Minibinder substitutions against a putative bacterial mannose-6-phosphate isomerase

The target was a putative mannose-6-phosphate isomerase from bacteria, possibly a single domain of the protein. The site comprised a helical segment near its C-terminus (Pro135, Asn136, Leu137, Gly139 and Leu140) and the loop residues Val62, Glu64, Asn84, Ala85, Glu87, Val132, Met133 and Thr134.

Target sequence: MRSTMSVSDAGDIHVVVHGQQAYRGKQGLDYTPGISATSVGSRALWLGAVTIPPGGRTKAHVHEQHESAFYLVSGEEVELWIGNALEHRHLAHPGDYLYIPPGIPHVAVNRTPVPAFFVGARTDPSEQESVVMTPNLDGLVP

Starting 66-residue binder: QFMSLENMERLLGQSEEMLAKGELKATLARTTYDVLEKYADTFDPDQRKVLRAMEKVVEEAERQEQ

Predicted structure:
């Protein structure tokens, strides 16, 4: 498959990625692609915009092999539930950073009436994120 | 407290359903069980019964993956 932007050209570097269409990920989030293997030929990084809609939440899931990090750009308050039984609850507000290690179940919840908008990064350059769904854990988050 | 009987029963039931479909990953089921077991001293007898049932589910998932 060929990107409309390529960093494989001899000596050329494409450093700006413009406007991309959002898509819905397996865990229920809206993603706007940015930096990935597909867009710029990234070898290690994914960076993009991520939105939890008002009143929305992710499904419980695990990233087996990669780290994820998020910067909460705008919104009100997001809950991050994390742990092997989702036993730890953390609150985040605009200006905060979230770190999700590989192998740990988590759920993000936006109970507020406004979108929660993040810049997200992960150590998996693929646009299709590797996700193991853990629906047995969904009911542990009210 | 840490986890209600109702939530433990929901976790068990969903885990049993996933096991029956071949969708329960043993390593993840084990790590969930290990958290529950860490708090076992705080559980009442009904919660402990569910915890033991969860252990059997995890052991079966592990056996299926051998």
């Amino acid at each position: 498959m060929r990107s409309t932007m390529s960093v494989s050209d001899a000596g050329d570097i494409h450093v700006v990625v413009h406007g991309q269409q959002a898509y819905r990920g397996k865990q229920g989030l809206d993603y706007t692609p940015g930096i990935s293997a597909t867009s710029v030929g990234s070898r290690a990084l994914w960076l993009g915009a991520v939105t939890i809609p008002p009143g929305g939440r992710t499904k419980a899931h695990v990233h087996e092999q990669h780290e994820s990090a998020f910067y909460l750009v705008s919104g009100e308050e997001v809950e991050l539930w994390i742990g092997n039984a989702l036993e730890h609850r953390h609150l985040a507000h605009p200006g905060d950073y979230l770190y999700i290690p590989p192998g740990i179940p988590h759920v993000a919840v936006n109970r507020t009436p406004v979108p929660a908008f993040f810049v997200g990064a992960r150590t998996d350059p693929s646009e299709q994120e590797s996700v193991v769904m853990t629906p047995n854990l969904d009911g542990l988050v009210p | 407290q840490f986890m209600s009987l109702e939530n433990m029963e929901r976790l068990l039931g969903q885990s049993e359903e996933m096991l029956a479909k071949g969708e329960l990953k043993a390593t993840l089921a084990r790590t969930t069980y290990d958290v529950l077991e860490k708090y076992a001293d705080t559980f009442d007898p009904d919660q402990r019964k569910v915890l033991r049932a969860m252990e059997k589910v995890v052991e079966e998932a592990e056996r299926q993956e051998q």

All structures and binding outcomes were computed, and none was checked by experiment. In the starting model, the binder's first helix lay against the target's helical segment, and its second helix against the loops. Each step made two binder substitutions in the parent, meaning the best design up to that point, so neither substitution's effect was isolated.

1. F2H and T32V sharply lowered predicted affinity and were not kept. In the parent, Phe2 rested against target Glu87 from the binder's N-terminal loop, while Thr32 in the second helix hydrogen-bonded to the backbone of target Asn84. Histidine is more polar than phenylalanine, and valine lacks threonine's hydroxyl. Either change may have mattered, but the variant could not be placed reliably.

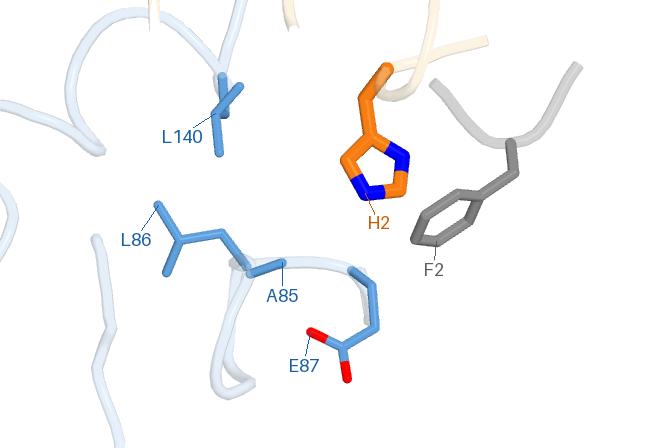
F2H overlaid on the parent's pose near target Ala85, Leu86, Glu87 and Leu140, with the old side chain gray, the new one orange and target residues blue. Dashes in these pictures mark polar contacts in a single prediction; the discussion ignores those that don't recur across predictions.

2. With Q14L and T32Q, predicted binding was much weaker, and the parent stood. Gln14, in the first helix, had lain against target Asn136. No dependable pose emerged. Glutamine at position 32 can still donate hydrogen bonds, but its greater length may have been a poor match for the target backbone that threonine reached.

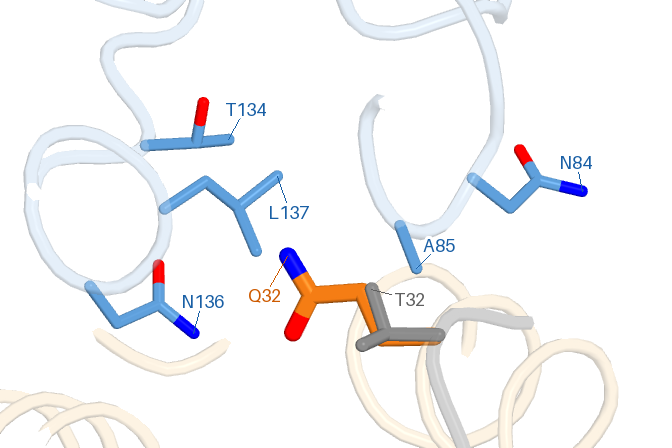
T32Q overlaid on the parent's pose near target Asn84, Ala85 and Leu137.

3. M18I and L28A scored far below the parent and were dropped. Met18 of the first helix had covered target Pro135 and Asn136, and Leu28 of the second had met target Val62. Isoleucine branches close to the backbone, and alanine removes most of leucine's nonpolar surface. Both could disturb packing, although the binding mode was left uncertain.

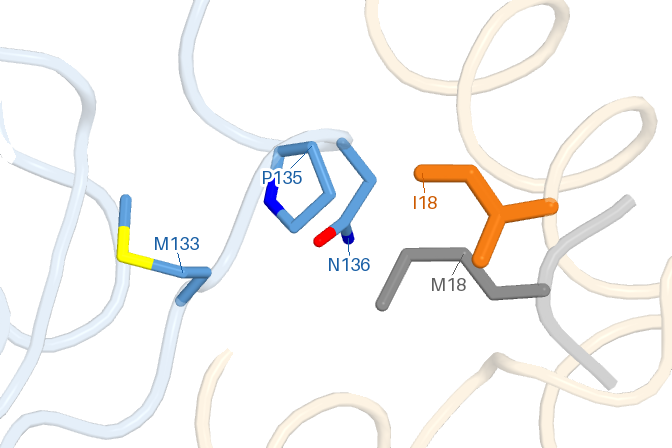
M18I beside target Met133, Pro135 and Asn136.

4. Predicted affinity also fell steeply with M18R and L28I, which were discarded. Arginine brought a long, charged side chain to the position facing target Pro135, and isoleucine reshaped the one facing target Val62. Without a trustworthy pose, the loss could not be traced to particular contacts.

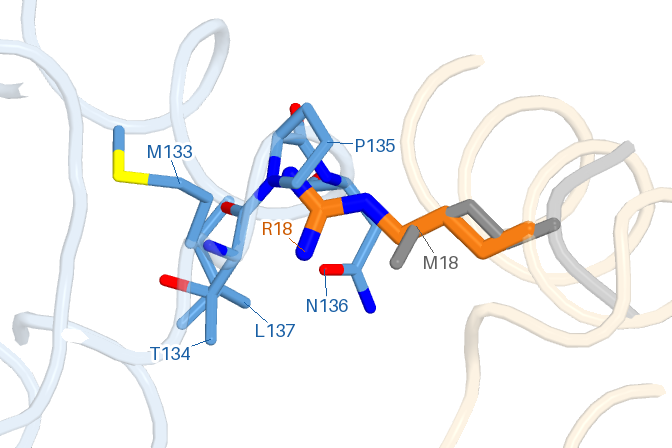
M18R overlaid on the parent's pose near target Met133 through Leu137.

5. R10F and T32V were expected to reduce affinity greatly and were not retained. Arg10, in the first helix, had hydrogen-bonded to the backbone of target Gly139. Neither phenylalanine nor valine has a side-chain donor, so the pair plausibly removed links to the target backbone at both Gly139 and Asn84. The modelled placement was too uncertain to confirm this.

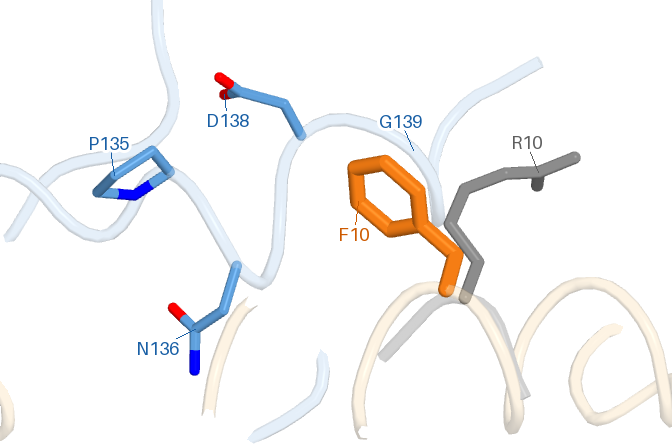
R10F near target Pro135, Asn136, Asp138 and Gly139.

6. L24S and K25W produced a large decrease in predicted affinity, leaving the parent in place. Both lay in the loop between the binder's helices. Leu24 had only grazed target Asn136, whereas Lys25 formed a salt bridge with target Glu64 and leaned on Val132. Tryptophan is bulky and cannot supply that charge, a possible cause, though no reliable complex was obtained.

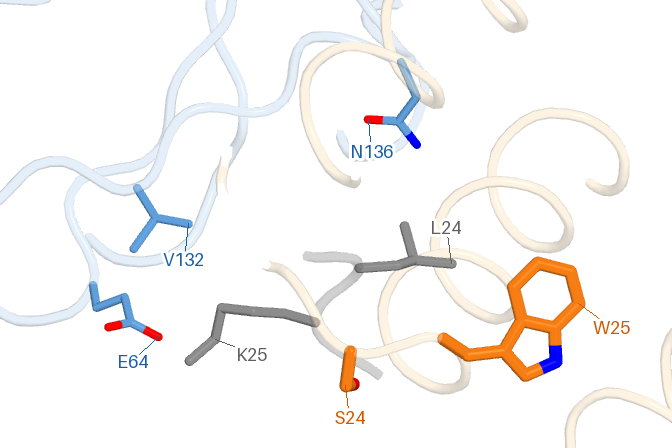
K25W and L24S overlaid on the parent's pose near target Glu64, Val132 and Asn136.

7. F2L and Q14L gave much weaker predicted binding and were set aside. Leu2 scarcely reached target Glu87, while Leu14 stayed against target Asn136. Binder Leu11 and Thr32 gained packing on target Leu140 and Leu137, respectively, but Met3 left Leu140 and Lys25 lost its salt bridge. The added nonpolar contacts apparently did not make up for these losses.

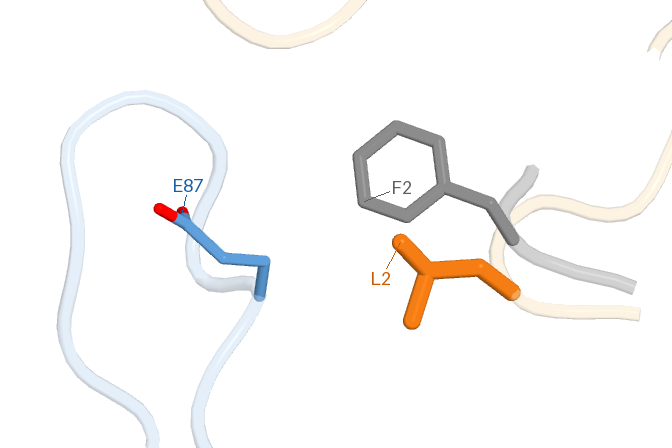
F2L beside target Glu87.

8. The R10S and L11Y variant scored below the parent and was not adopted. Serine was too short to keep arginine's hydrogen bond to target Gly139, although binder Asn7 took up a bond to that backbone. Tyr11 extended the first helix's contact from target Asn136 to Leu137 and Leu140. In the second helix, Leu36 reached target Ala85, but Leu28 lost Val62 and Val35 lost Asn84, suggesting that the larger ring may have shifted the binder.

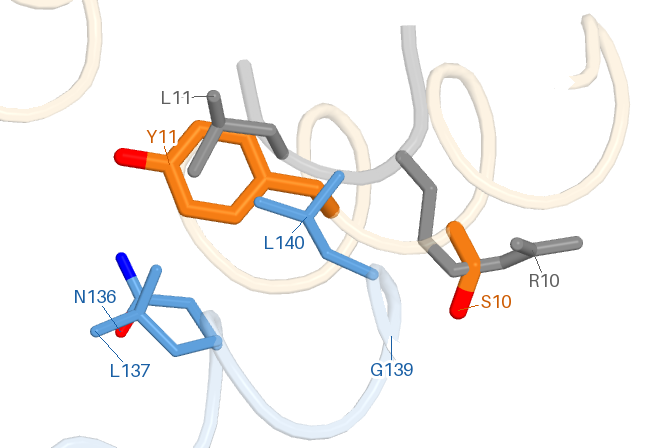
L11Y and R10S near target Asn136, Leu137, Gly139 and Leu140.

9. Predicted affinity dropped markedly with F2L and L11T, and neither was carried forward. Leu2 still met target Glu87, and Thr11 replaced leucine's packing on target Asn136 with a hydrogen bond to its backbone. The contacts explained little of so large a fall, though both new side chains offered less hydrophobic surface.

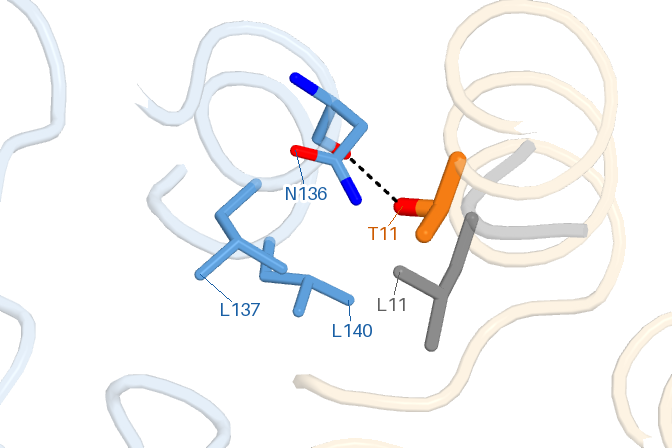
L11T near target Asn136, Leu137 and Leu140.

10. F2Y and L24K scored far below the parent, which was retained. Tyrosine added a hydroxyl to the ring facing target Glu87, and lysine replaced a hydrophobic loop residue near target Asn136 with a charged one. The variant had no well-defined pose, so the cause remained unresolved.

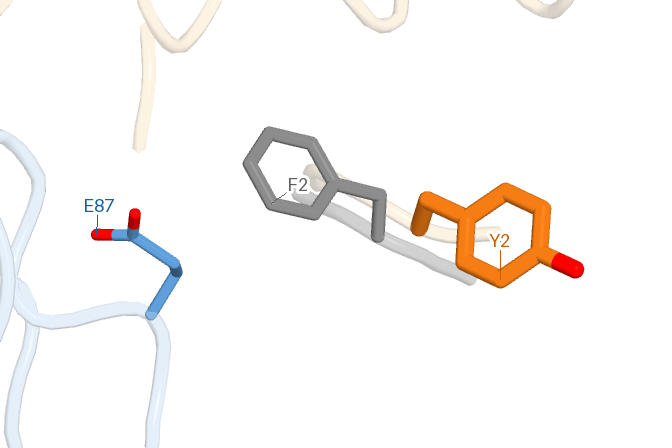
F2Y overlaid on the parent's pose beside target Glu87.

11. N7R and L36Q were predicted to weaken binding substantially and were dropped. Asn7, in the first helix, had rested on target Leu140, where a long cationic side chain might fit poorly. Leu36 had no consistent target contact, but a polar replacement could have disturbed the binder's own packing. An uncertain pose left both ideas untested.

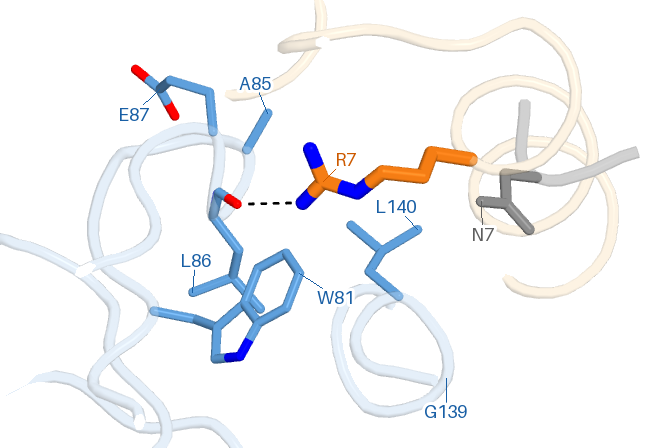
N7R near target Trp81, Ala85, Leu86, Glu87, Gly139 and Leu140.

12. With Q14H and T31Y, predicted affinity decreased greatly, and the parent was unchanged. Gln14 had faced target Asn136, and Thr31 in the second helix had faced target Asn84. Rigid rings at both positions may have crowded the interface, but the model did not settle on a credible arrangement.

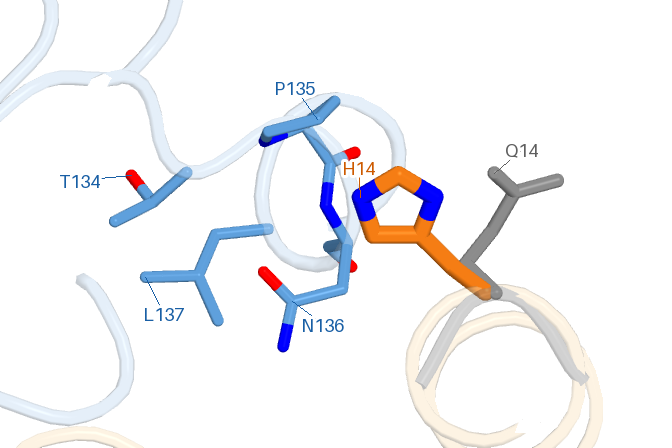
Q14H overlaid on the parent's pose near target Thr134 through Leu137.

13. M18A and T31S raised predicted affinity, and the variant became the parent. Ala18 only brushed target Pro135, while Ser31 kept the contact with target Asn84. Binder Gln14 gained a hydrogen bond to the backbone of target Asn136, Leu24 settled against Asn136 and Leu11 reached Leu140, although Lys25 lost Val132. The smaller side chains may have let their neighbors seat more closely, consistent with the poorer results of variants carrying isoleucine or arginine at 18, or tyrosine at 31.

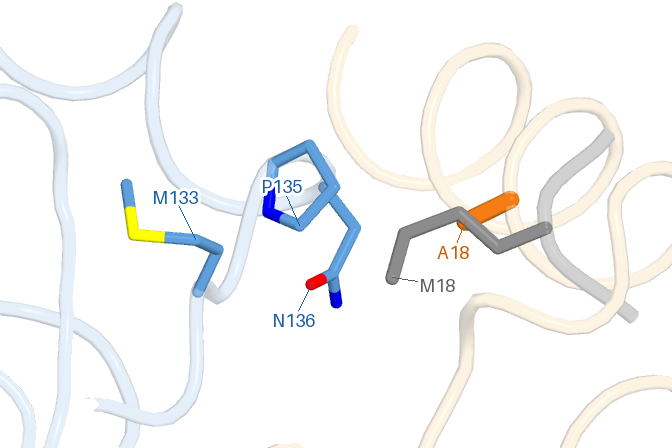
M18A beside target Met133, Pro135 and Asn136.

14. R10Q and L11A scored far below the new parent and were discarded. Gln10 and Ala11 still touched target Gly139 and Leu140, respectively. However, binder Met3 and Asn7 left Leu140, and Gln14 lost its backbone hydrogen bond, while Phe2 gained contacts with target Trp81, Leu86 and Leu140. Removing leucine's bulk may have let this end of the binder rearrange unfavorably.

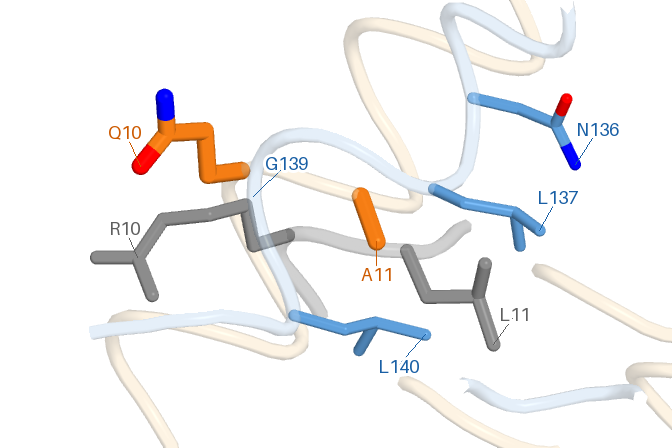
L11A and R10Q near target Asn136, Leu137, Gly139 and Leu140.

15. Predicted affinity rose with N7V and S15T, and both were carried forward. Val7 made only marginal contact with target Leu140. Thr15, in the first helix, kept serine's hydrogen bond to target Asn136 and also packed against it, presumably through its extra methyl group. Binder Leu24 and Leu28 gained target Thr134, and Lys25 regained Val132. These gains appeared to outweigh the loss of Gln14's backbone hydrogen bond and of the Met3 and Arg10 contacts with target Leu140 and Gly139.

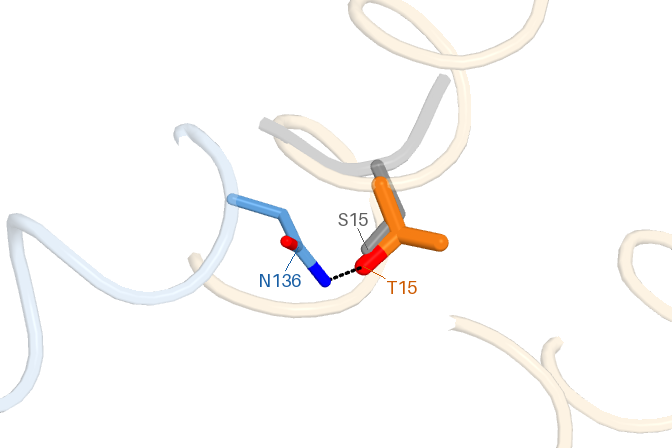
S15T beside target Asn136.

16. E23R and L28I were expected to reduce affinity sharply and were not kept. Arg23, in the loop between the helices, barely reached target Met133 and Pro135, like the glutamate before it, and Ile28 remained on target Thr134. Yet binder Thr15 lost both its hydrogen bond and its packing with target Asn136, and Leu24 left Thr134. New hydrogen bonds from Gln14 to the target's Asn136 and Asp138 backbone, and from Thr32 to Asn136, seemingly did not compensate.

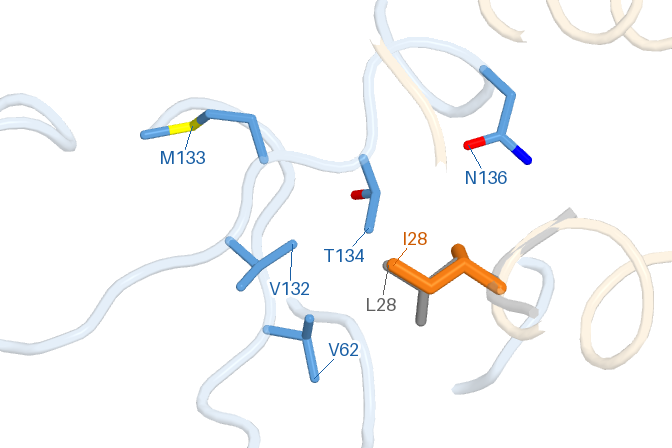
L28I near target Val62, Val132, Met133, Thr134 and Asn136.

17. L11I and Q14R made predicted binding far weaker, and the parent stood. Ile11 lay on target Leu140 instead of Asn136, while Arg14 kept contact with Asn136 and hydrogen-bonded to the backbone of target Asp138. Binder Leu28 gained target Val62, and Thr32 bonded to Asn136. As in step 16, Thr15 disengaged from Asn136 and Leu24 from Thr134, suggesting that these contacts were worth more than their replacements.

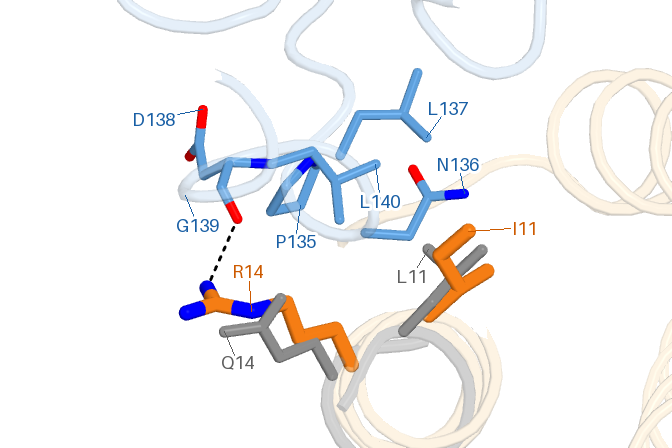
Q14R and L11I near target Pro135 through Leu140.

The best design overall came from step 15 and carried N7V, S15T, M18A and T31S. It scored far above the starting binder, and its interface was predicted with confidence.

Final binder sequence: QFMSLEVMERLLGQTEEALAKGELKATLARSTYDVLEKYADTFDPDQRKVLRAMEKVVEEAERQEQ

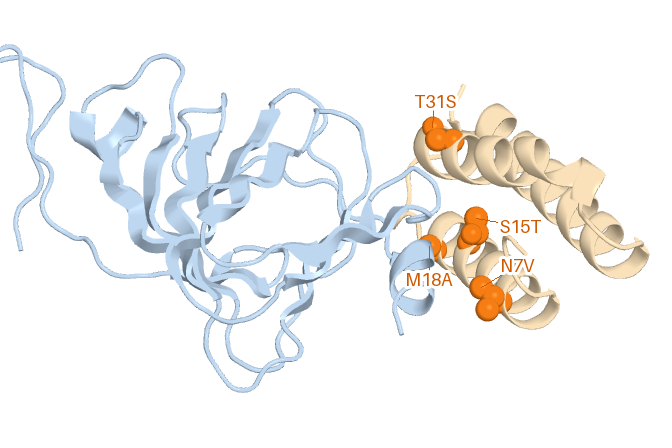
The final complex, with the target pale blue, the binder pale orange and side chains that differ from the start shown as orange spheres.

Because the substitutions came in pairs, the preferences at single positions were inferences. The predictions favored a binder that surrounded target Asn136 with Leu11, Gln14, Leu24 and Thr15, the last supplying both a hydroxyl and packing. Leucines at binder positions 24 and 28 covered target Thr134, and the positive charge of Lys25 paired with target Glu64. Along the target's Asn84 loop, the favored arrangement had a small residue at 31, the Thr32 hydroxyl bonded to the backbone, Val35 against Asn84, Ala85 and Glu87, and the Phe2 ring on Glu87. Valine at 7 and alanine at 18 were compatible with stronger predicted binding despite making little contact themselves.

The predictions argued against bulky side chains at 7, 18 and 31, and every variant that replaced Phe2, Arg10, Leu11, Gln14, Leu24, Lys25, Leu28 or Thr32 scored below its parent, even when leucine merely became isoleucine. They favored small changes that preserved the fit around target Asn136 and Thr134 over new hydrogen bonds gained at its expense.